The target is a lysozyme inhibitor LprI family protein from Burkholderiales.

Target sequence: MRCTLLALATVSIVTLSHAKVDCKKAMTTLDINACAQADFEVVEKKLNDTYRRVMKSLSKPDEGLAYAEIKKGLIEAQRAWVVFRQKDCDAYYTLHASGTIRTVMYIGCMQNHAEQRIKALEEYAL

Starting minibinder sequence: VKEKLEKIKEEVKIGEEAEEELINVPEGKEEEEFFEKYEKKVKELIKEFEEFKKKYENDPELLEDIEILSFKIGNLYDMFVIMPPQ

Predicted complex (target, then binder):
């Protein structure tokens, strides 16, 4: 039971290196992207925390068949959603293919989807 | 440099294809083995990518690729490491 909370620290292994950037004054492409990445990481953590919380709430043993059916459907929906977000944002990245802003547009796409998904998942959390 | 970058990109593509294939994997033991396989592969990919990133993070020709790969690898981590029941 020692370190399940520390599993959240391992997510930082896959995150981009964050420059120590004042995001209120970010003006270069490098700084803007770093700030967008930091914002995304906060939202992505909230998404994963929300998903796990909802899965726990649906796993309670005296909830009957309705919770089991909801949980199964939501697991399948979340897996499909991860694939959908990835493809949607890849297409969005291609739309901006000739611009220096295509990376920040991609990050924004990923974040916007995560924010919408959080709201949808919270409908299941009573 | 370029050969190693392309290897990482291919590993990411393989992981993304596995995400798509997951909807066809039967529930139960087959599903558990699928997640165990790709959890291992994703953790190995992260280690390889972090070594690559540390070596080349200041190379402006590689910066965009590194940034995008970080997000794609993060997405694979979410699917195969975070989302499965612990």
């Amino acid at each position: 039971m020692r370190c399940t909370l520390l599993a959240l620290a391992t997510v930082s292994i896959v995150t981009l290196s964050h420059a120590k950037v004042d995001c209120k004054k970010a003006m270069t492409t490098l700084d803007i992207n770093a700030c967008a990445q930091a914002d995304f990481e906060v939202v992505e953590k909230k998404l994963n925390d929300t998903y796990r919380r909802v899965m726990k709430s649906l796993s309670k043993p005296d909830e009957g068949l309705a919770y089991a059916e909801i949980k199964k459907g939501l697991i399948e929906a979340q897996r499909a959603w991860v694939v959908f977000r990835q493809k949607d944002c890849d297409a969005y990245y291609t739309l901006h293919a000739s611009g220096t802003i295509r990376t920040v547009m991609y990050i924004g796409c990923m974040q916007n989807h995560a924010e919408q998904r959080i709201k949808a998942l919270e409908e299941y959390a009573l | 440099v370029k050969e190693k970058l392309e290897k990482i990109k291919e590993e990411v593509k393989i992981g993304e294809e596995a995400e798509e294939e997951l909807i066809n994997v039967p529930e139960g033991k087959e599903e558990e083995e699928f997640f165990e396989k790709y959890e291992k592969k994703v953790k190995e990919l992260i280690k390889e990518f972090e070594e690559f990133k540390k070596k080349y993070e200041n190379d402006p020709e590689l910066l965009e690729d590194i940034e995008i790969l970080s997000f794609k690898i993060g997405n694979l981590y979410d699917m195969f490491v975070i989302m499965p029941p612990q």

All structures and effects described here come from computational prediction and may not reflect real binding.

The first step makes F71I in binder helix 3, where Phe71 packs against target Gln37, Phe40, Tyr106 and Ile107. Carrying F71I, the binder is predicted to interact far more strongly than the starting design, and it becomes the template. Ile71 keeps those partners and adds target Met110, while the pose shifts and binder Glu67, Ile68 and Asn75 gain contacts. The smaller, branched side chain probably lets the helix settle better against this largely hydrophobic patch.

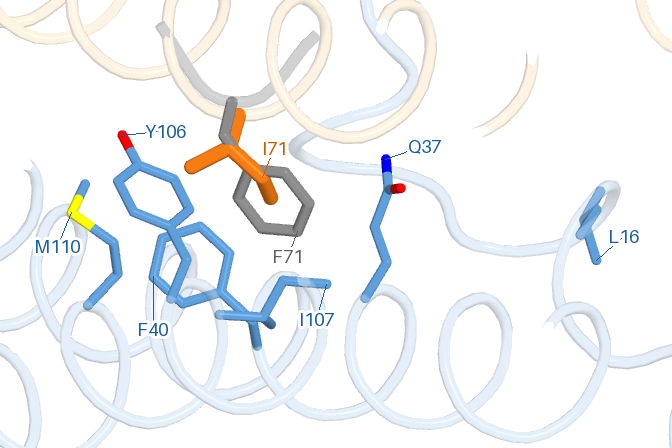
F71I beside target Gln37, Phe40, Tyr106, Ile107 and Met110, with the old side chain gray, the new one orange and target residues blue. Here and below, any dashes link polar atoms that lie close in one sampled model; only those that persist from model to model count as bonds in the text.

I46W replaces a helix 2 residue that has no steady target contact. The variant looks like neither a better nor a worse binder than the template in the prediction, and is set aside. Trp46 also stays off the target, so its large ring adds nothing to the interface.

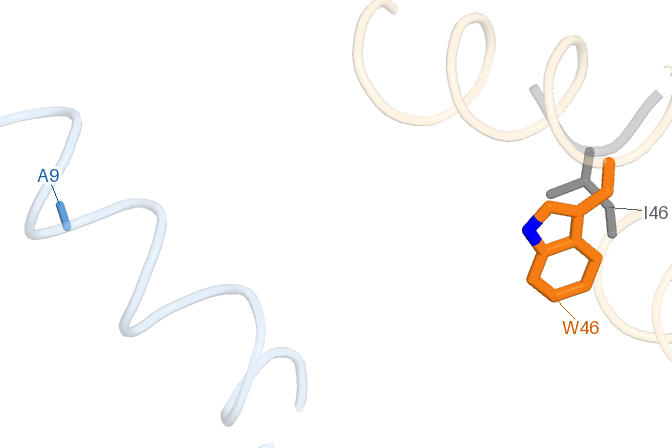
I46W, shown with target Ala9.

The next step pairs L63Y and S70F in helix 3. Binder Leu63 rests on target Leu30, and Ser70 hydrogen-bonds to target Gln37. Introduced into the template, the pair produces no net change in predicted binding and is not kept. Tyr63 still meets Leu30, and Phe70 packs on target Gln37 and Glu41, but the pose moves and binder Ile71 loses Gln37. The new packing may merely offset what is lost.

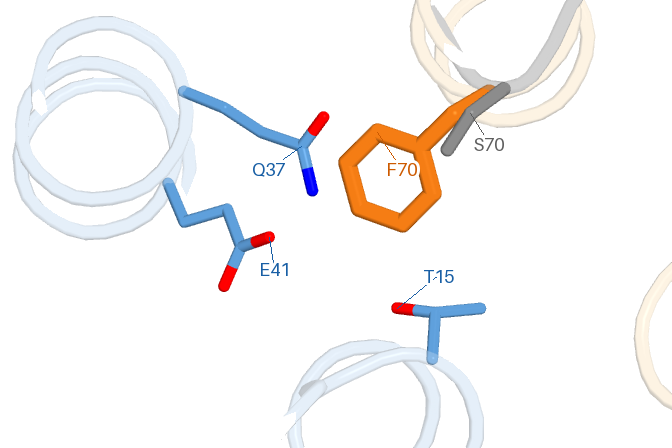
S70F with target Gln37 and Glu41.

D78N alters a helix 3 aspartate that hydrogen-bonds to target Asn48 and lies against the like-charged target Glu44. Under this variant, the modelled interaction is essentially unaffected, and the template stands. Asn78 hydrogen-bonds to both residues, while binder Asn75 loses its packing on target Met110. The repulsion may cost little, or its relief may be cancelled by that loss.

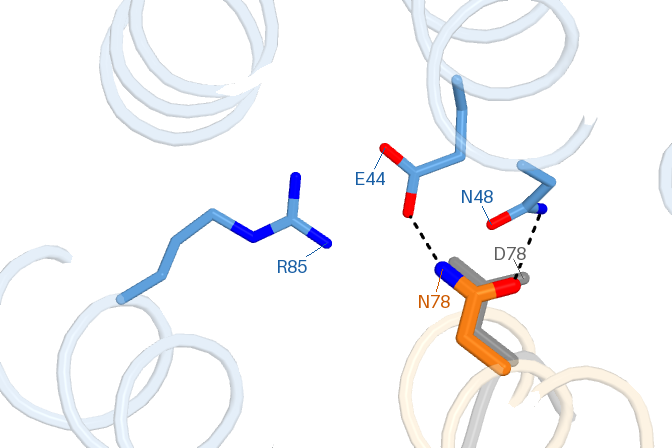
D78N with target Glu44, Asn48 and Arg85.

E20L changes a helix 1 glutamate that packs on target Lys87 and forms a salt bridge with it. Should the binder carry E20L, its predicted affinity will fall, so the mutation is dropped. Leu20 packs on target Val83 instead. The salt bridge disappears, but so do the contacts of binder Glu67 with target Asn33 and binder Ile71 with target Gln37, and the decline may reflect these losses together.

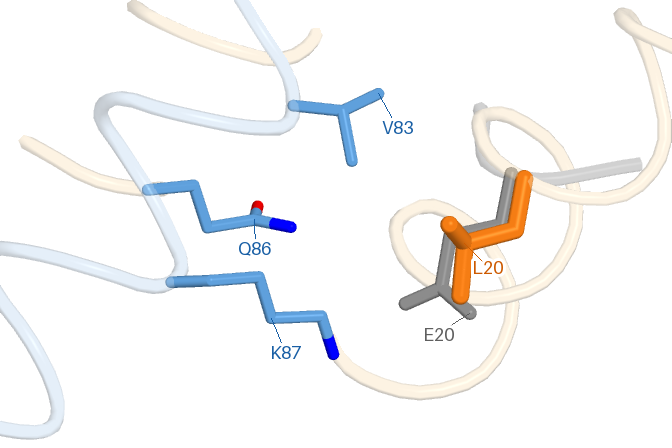
E20L with target Val83, Gln86 and Lys87.

E19L replaces the preceding glutamate, which only grazes target Val82, Val83 and Gln86. For this variant, we'd expect binding on par with the template's, and it is not adopted. Leu19 remains just as marginal. A shift in pose brings binder Glu20 and Ile23 onto target Val83 but costs packing at binder Asn75, Asp78 and Ile82, apparently an even trade.

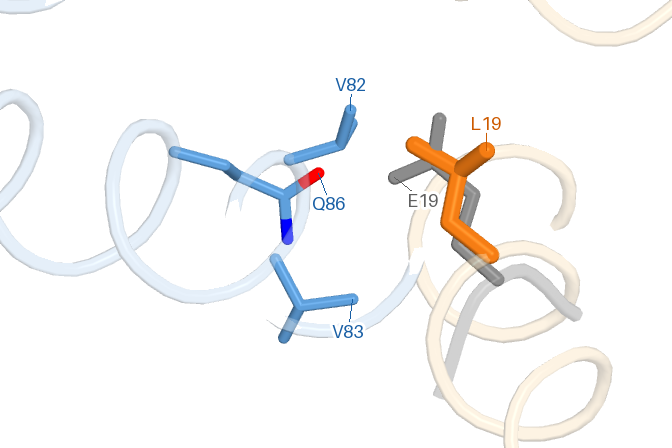
E19L with target Val82, Val83 and Gln86.

E51Q removes a charge from helix 2, at a position without stable target contact. Carrying it, the binder forms a computed interaction that matches the template's, and Glu51 stays. Gln51 likewise has no partner, which probably explains the neutral result despite a lost hydrogen bond between binder Glu67 and target Asn33.

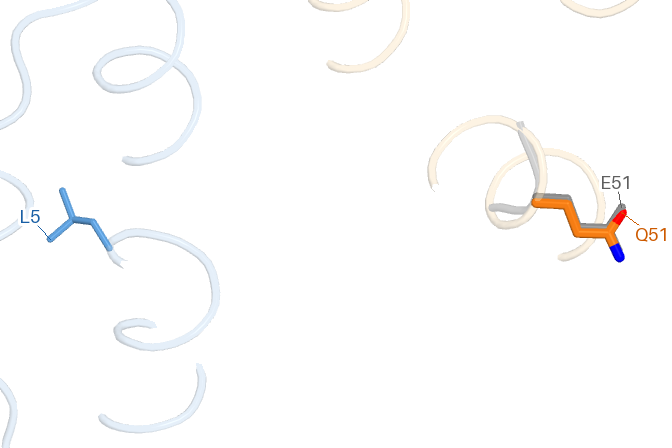
E51Q, shown with target Leu5.

In helix 1, E16Q neutralizes a glutamate that packs on target Gln86 close to the negative target Asp90. The variant is predicted to bind neither better nor worse than the template and is left out. Gln16 keeps the packing and adds a hydrogen bond to that glutamine. As at position 78, an amide resolves a like-charge pairing without evident benefit, perhaps because water already screens the charges.

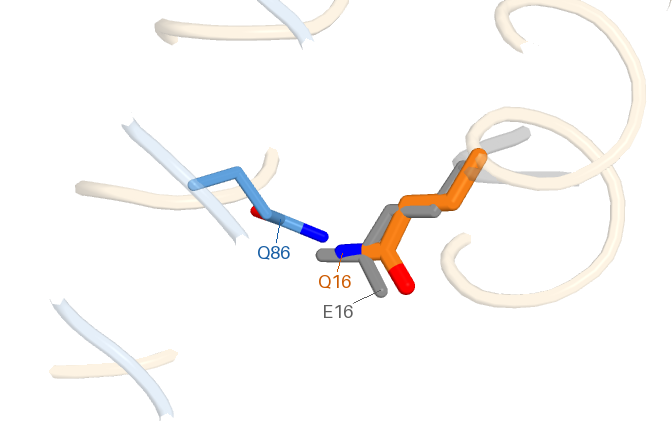
E16Q with target Gln86.

I71R revisits the helix 3 residue lodged among target Gln37, Phe40, Tyr106, Ile107 and Met110. Introduced into the template, it produces a large loss in predicted binding and is discarded. The binder can no longer be placed on the target with confidence. The likely cause is the cost of burying a long, charged side chain in a mostly nonpolar site that accepts phenylalanine or isoleucine.

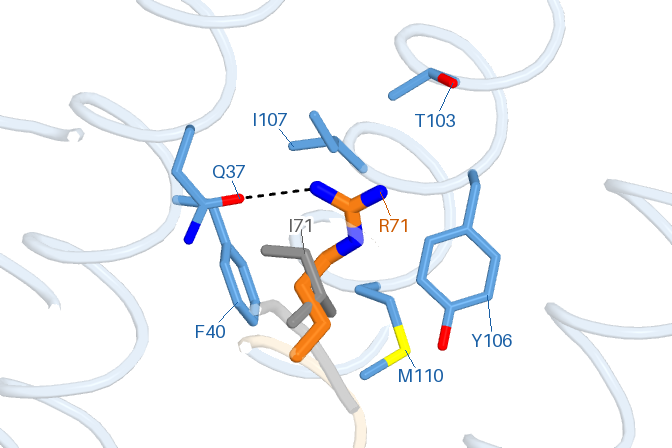
I71R with target Gln37, Phe40, Thr103, Tyr106, Ile107 and Met110.

I23L exchanges a helix 1 isoleucine, which has no lasting target contact in the template, for its isomer. Under this variant, the modelled interaction is favoured, and it becomes the new template. Leu23 packs on target Arg79, Ala80 and Val83. Binder Glu20, Glu27 and Glu64 gain packing too, although Glu64 loses a hydrogen bond to target Tyr93 and binder Asn75 leaves target Met110. Leucine branches farther from the backbone, which probably puts its bulk within reach of the target helix.

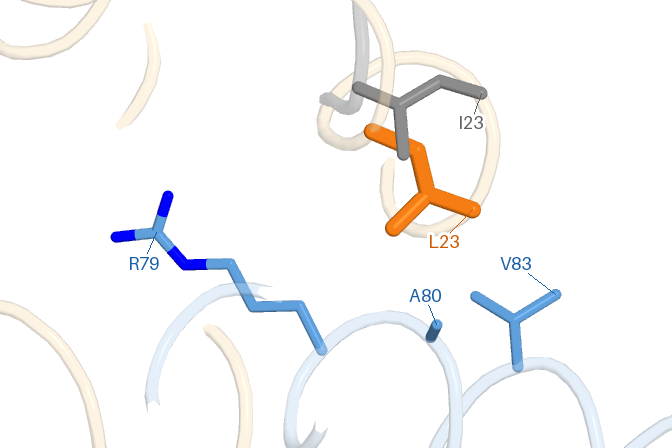
I23L with target Arg79, Ala80 and Val83.

F35M and E50D are made together in helix 2, where Phe35 packs on target Arg79 and Glu50 has no steady partner. Should the binder carry both, its predicted affinity will hold steady, and neither is retained. Met35 only brushes Arg79, and Asp50 remains outside the interface. The ring at position 35 therefore seems dispensable, though it is not tested alone.

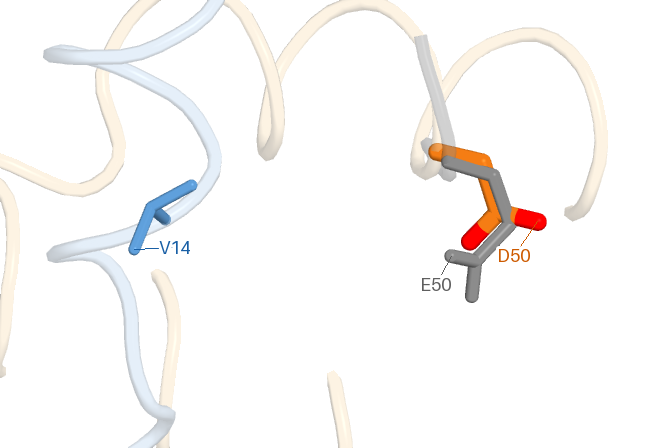
E50D, shown with target Val14.

L23V shortens the binder leucine that lies on target Arg79, Ala80 and Val83. For this variant, we'd expect weaker binding than the template's, so Leu23 is kept. Val23 makes no steady target contact. Valine, like the original isoleucine, branches next to the backbone, which supports the inference that this site rewards leucine's shape and reach.

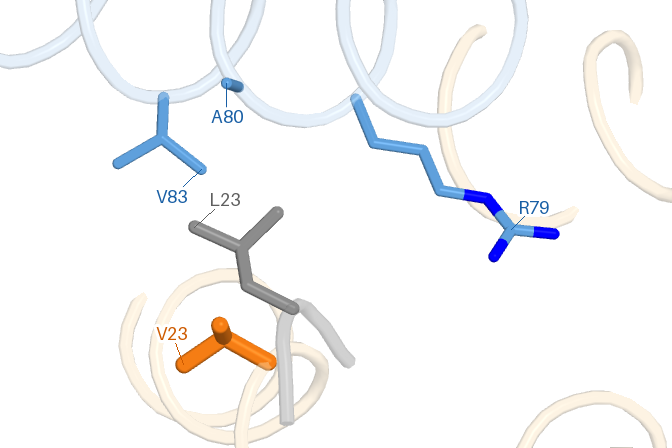
L23V with target Arg79, Ala80 and Val83.

E20I returns to binder Glu20, which now packs on target Val83 as well as pairing with target Lys87. Carrying E20I, the binder is predicted to match the template, which remains unchanged. Ile20 keeps Val83 and loses Lys87, while binder Ile82 gains a backbone hydrogen bond to target Arg52. The salt bridge thus appears replaceable. Why leucine fared worse is unclear, since the templates also differ.

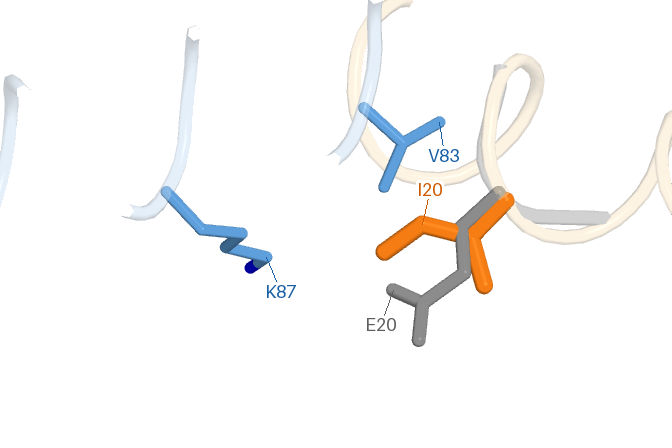
E20I with target Val83 and Lys87.

E19M and P85L are combined next. Binder Glu19 in helix 1 skims target Val82, Val83 and Gln86, and Pro85 at the end of helix 3 lightly touches target Arg79. In the prediction, the variant looks like a better binder than the template and replaces it. Met19 packs on Val82, Leu85 has no steady contact, and the binder's own Gln86 now packs on target Met55. Flexible methionine may fit where leucine did not, or removing proline may free the binder's tail. Neither mutation can be credited alone.

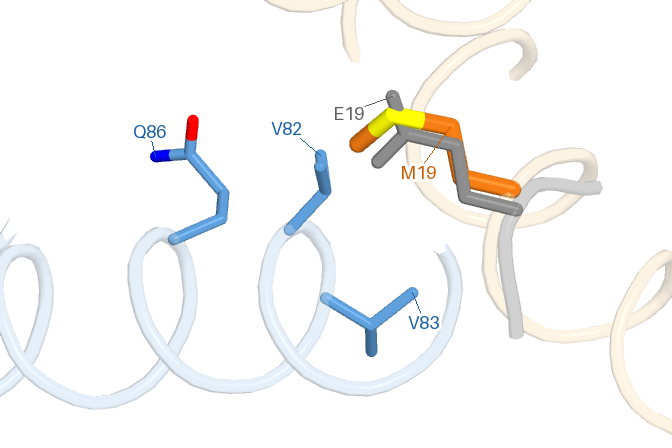
E19M with target Val82, Val83 and Gln86.

E39I replaces a helix 2 glutamate that does not consistently meet the target. Introduced into the template, it leaves computed binding about the same and is not carried forward. Ile39 finds no partner either, so the added hydrophobic surface presumably goes unused.

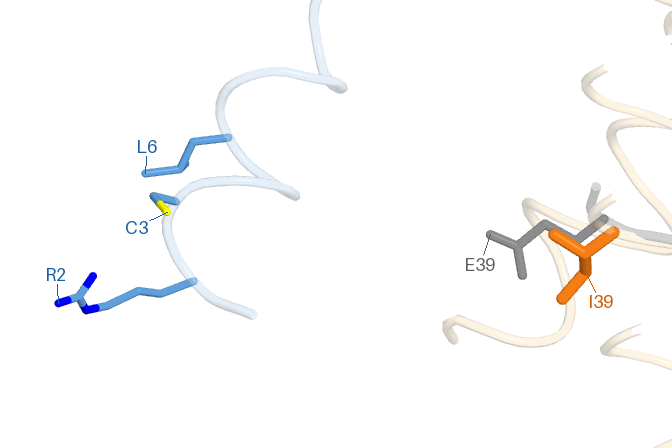
E39I, shown with target Arg2, Cys3 and Leu6.

F35Y and M79Y place tyrosines in helices 2 and 3. Binder Phe35 and Met79 both pack on target Arg79, and Met79 also touches target Val82. Under this variant, the predicted interaction is unaffected, and the template is retained. Both tyrosines preserve the packing, and Tyr35 adds a hydrogen bond to Arg79. That bond may gain little because it replaces bonds to water.

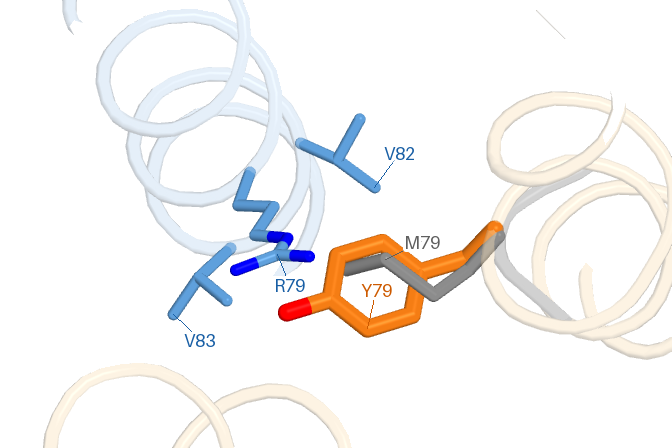
M79Y with target Arg79, Val82 and Val83.

The best design overall carries F71I, I23L, E19M and P85L. It has a confidently modelled interface and is predicted to bind far better than the starting design.

Final sequence: VKEKLEKIKEEVKIGEEAMEELLNVPEGKEEEEFFEKYEKKVKELIKEFEEFKKKYENDPELLEDIEILSIKIGNLYDMFVIMPLQ

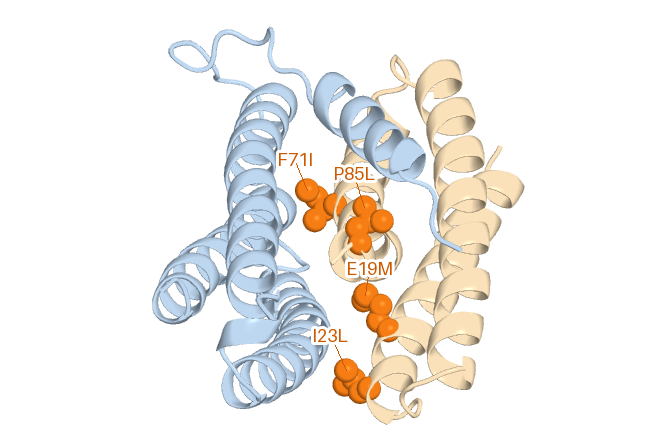
The whole final complex, with the target pale blue, the binder pale orange and side chains that differ from the start as orange spheres.

The predictions favour well-fitted nonpolar side chains at two sites above all. Binder position 71 does best with isoleucine against target Phe40, Tyr106, Ile107 and Met110. Position 23 does best with leucine against target Arg79, Ala80 and Val83. Methionine at 19, on target Val82, is favoured together with leucine at 85.

Binder Ile68, Met79, Ile82 and Met83 supply further packing from helix 3. Salt bridges join binder Glu20, Glu27, Glu31, Glu64 and Lys72 to target Lys87, Lys72, Arg79, Arg102 and Asp90, respectively, though only the first is probed directly.

The predictions argue against arginine at binder position 71, valine at 23 and, in the template tested, leucine at 20. They show no clear reward for replacing the acids at 16 and 78 with amides, or for adding hydrophobic bulk at 39 and 46, away from the target.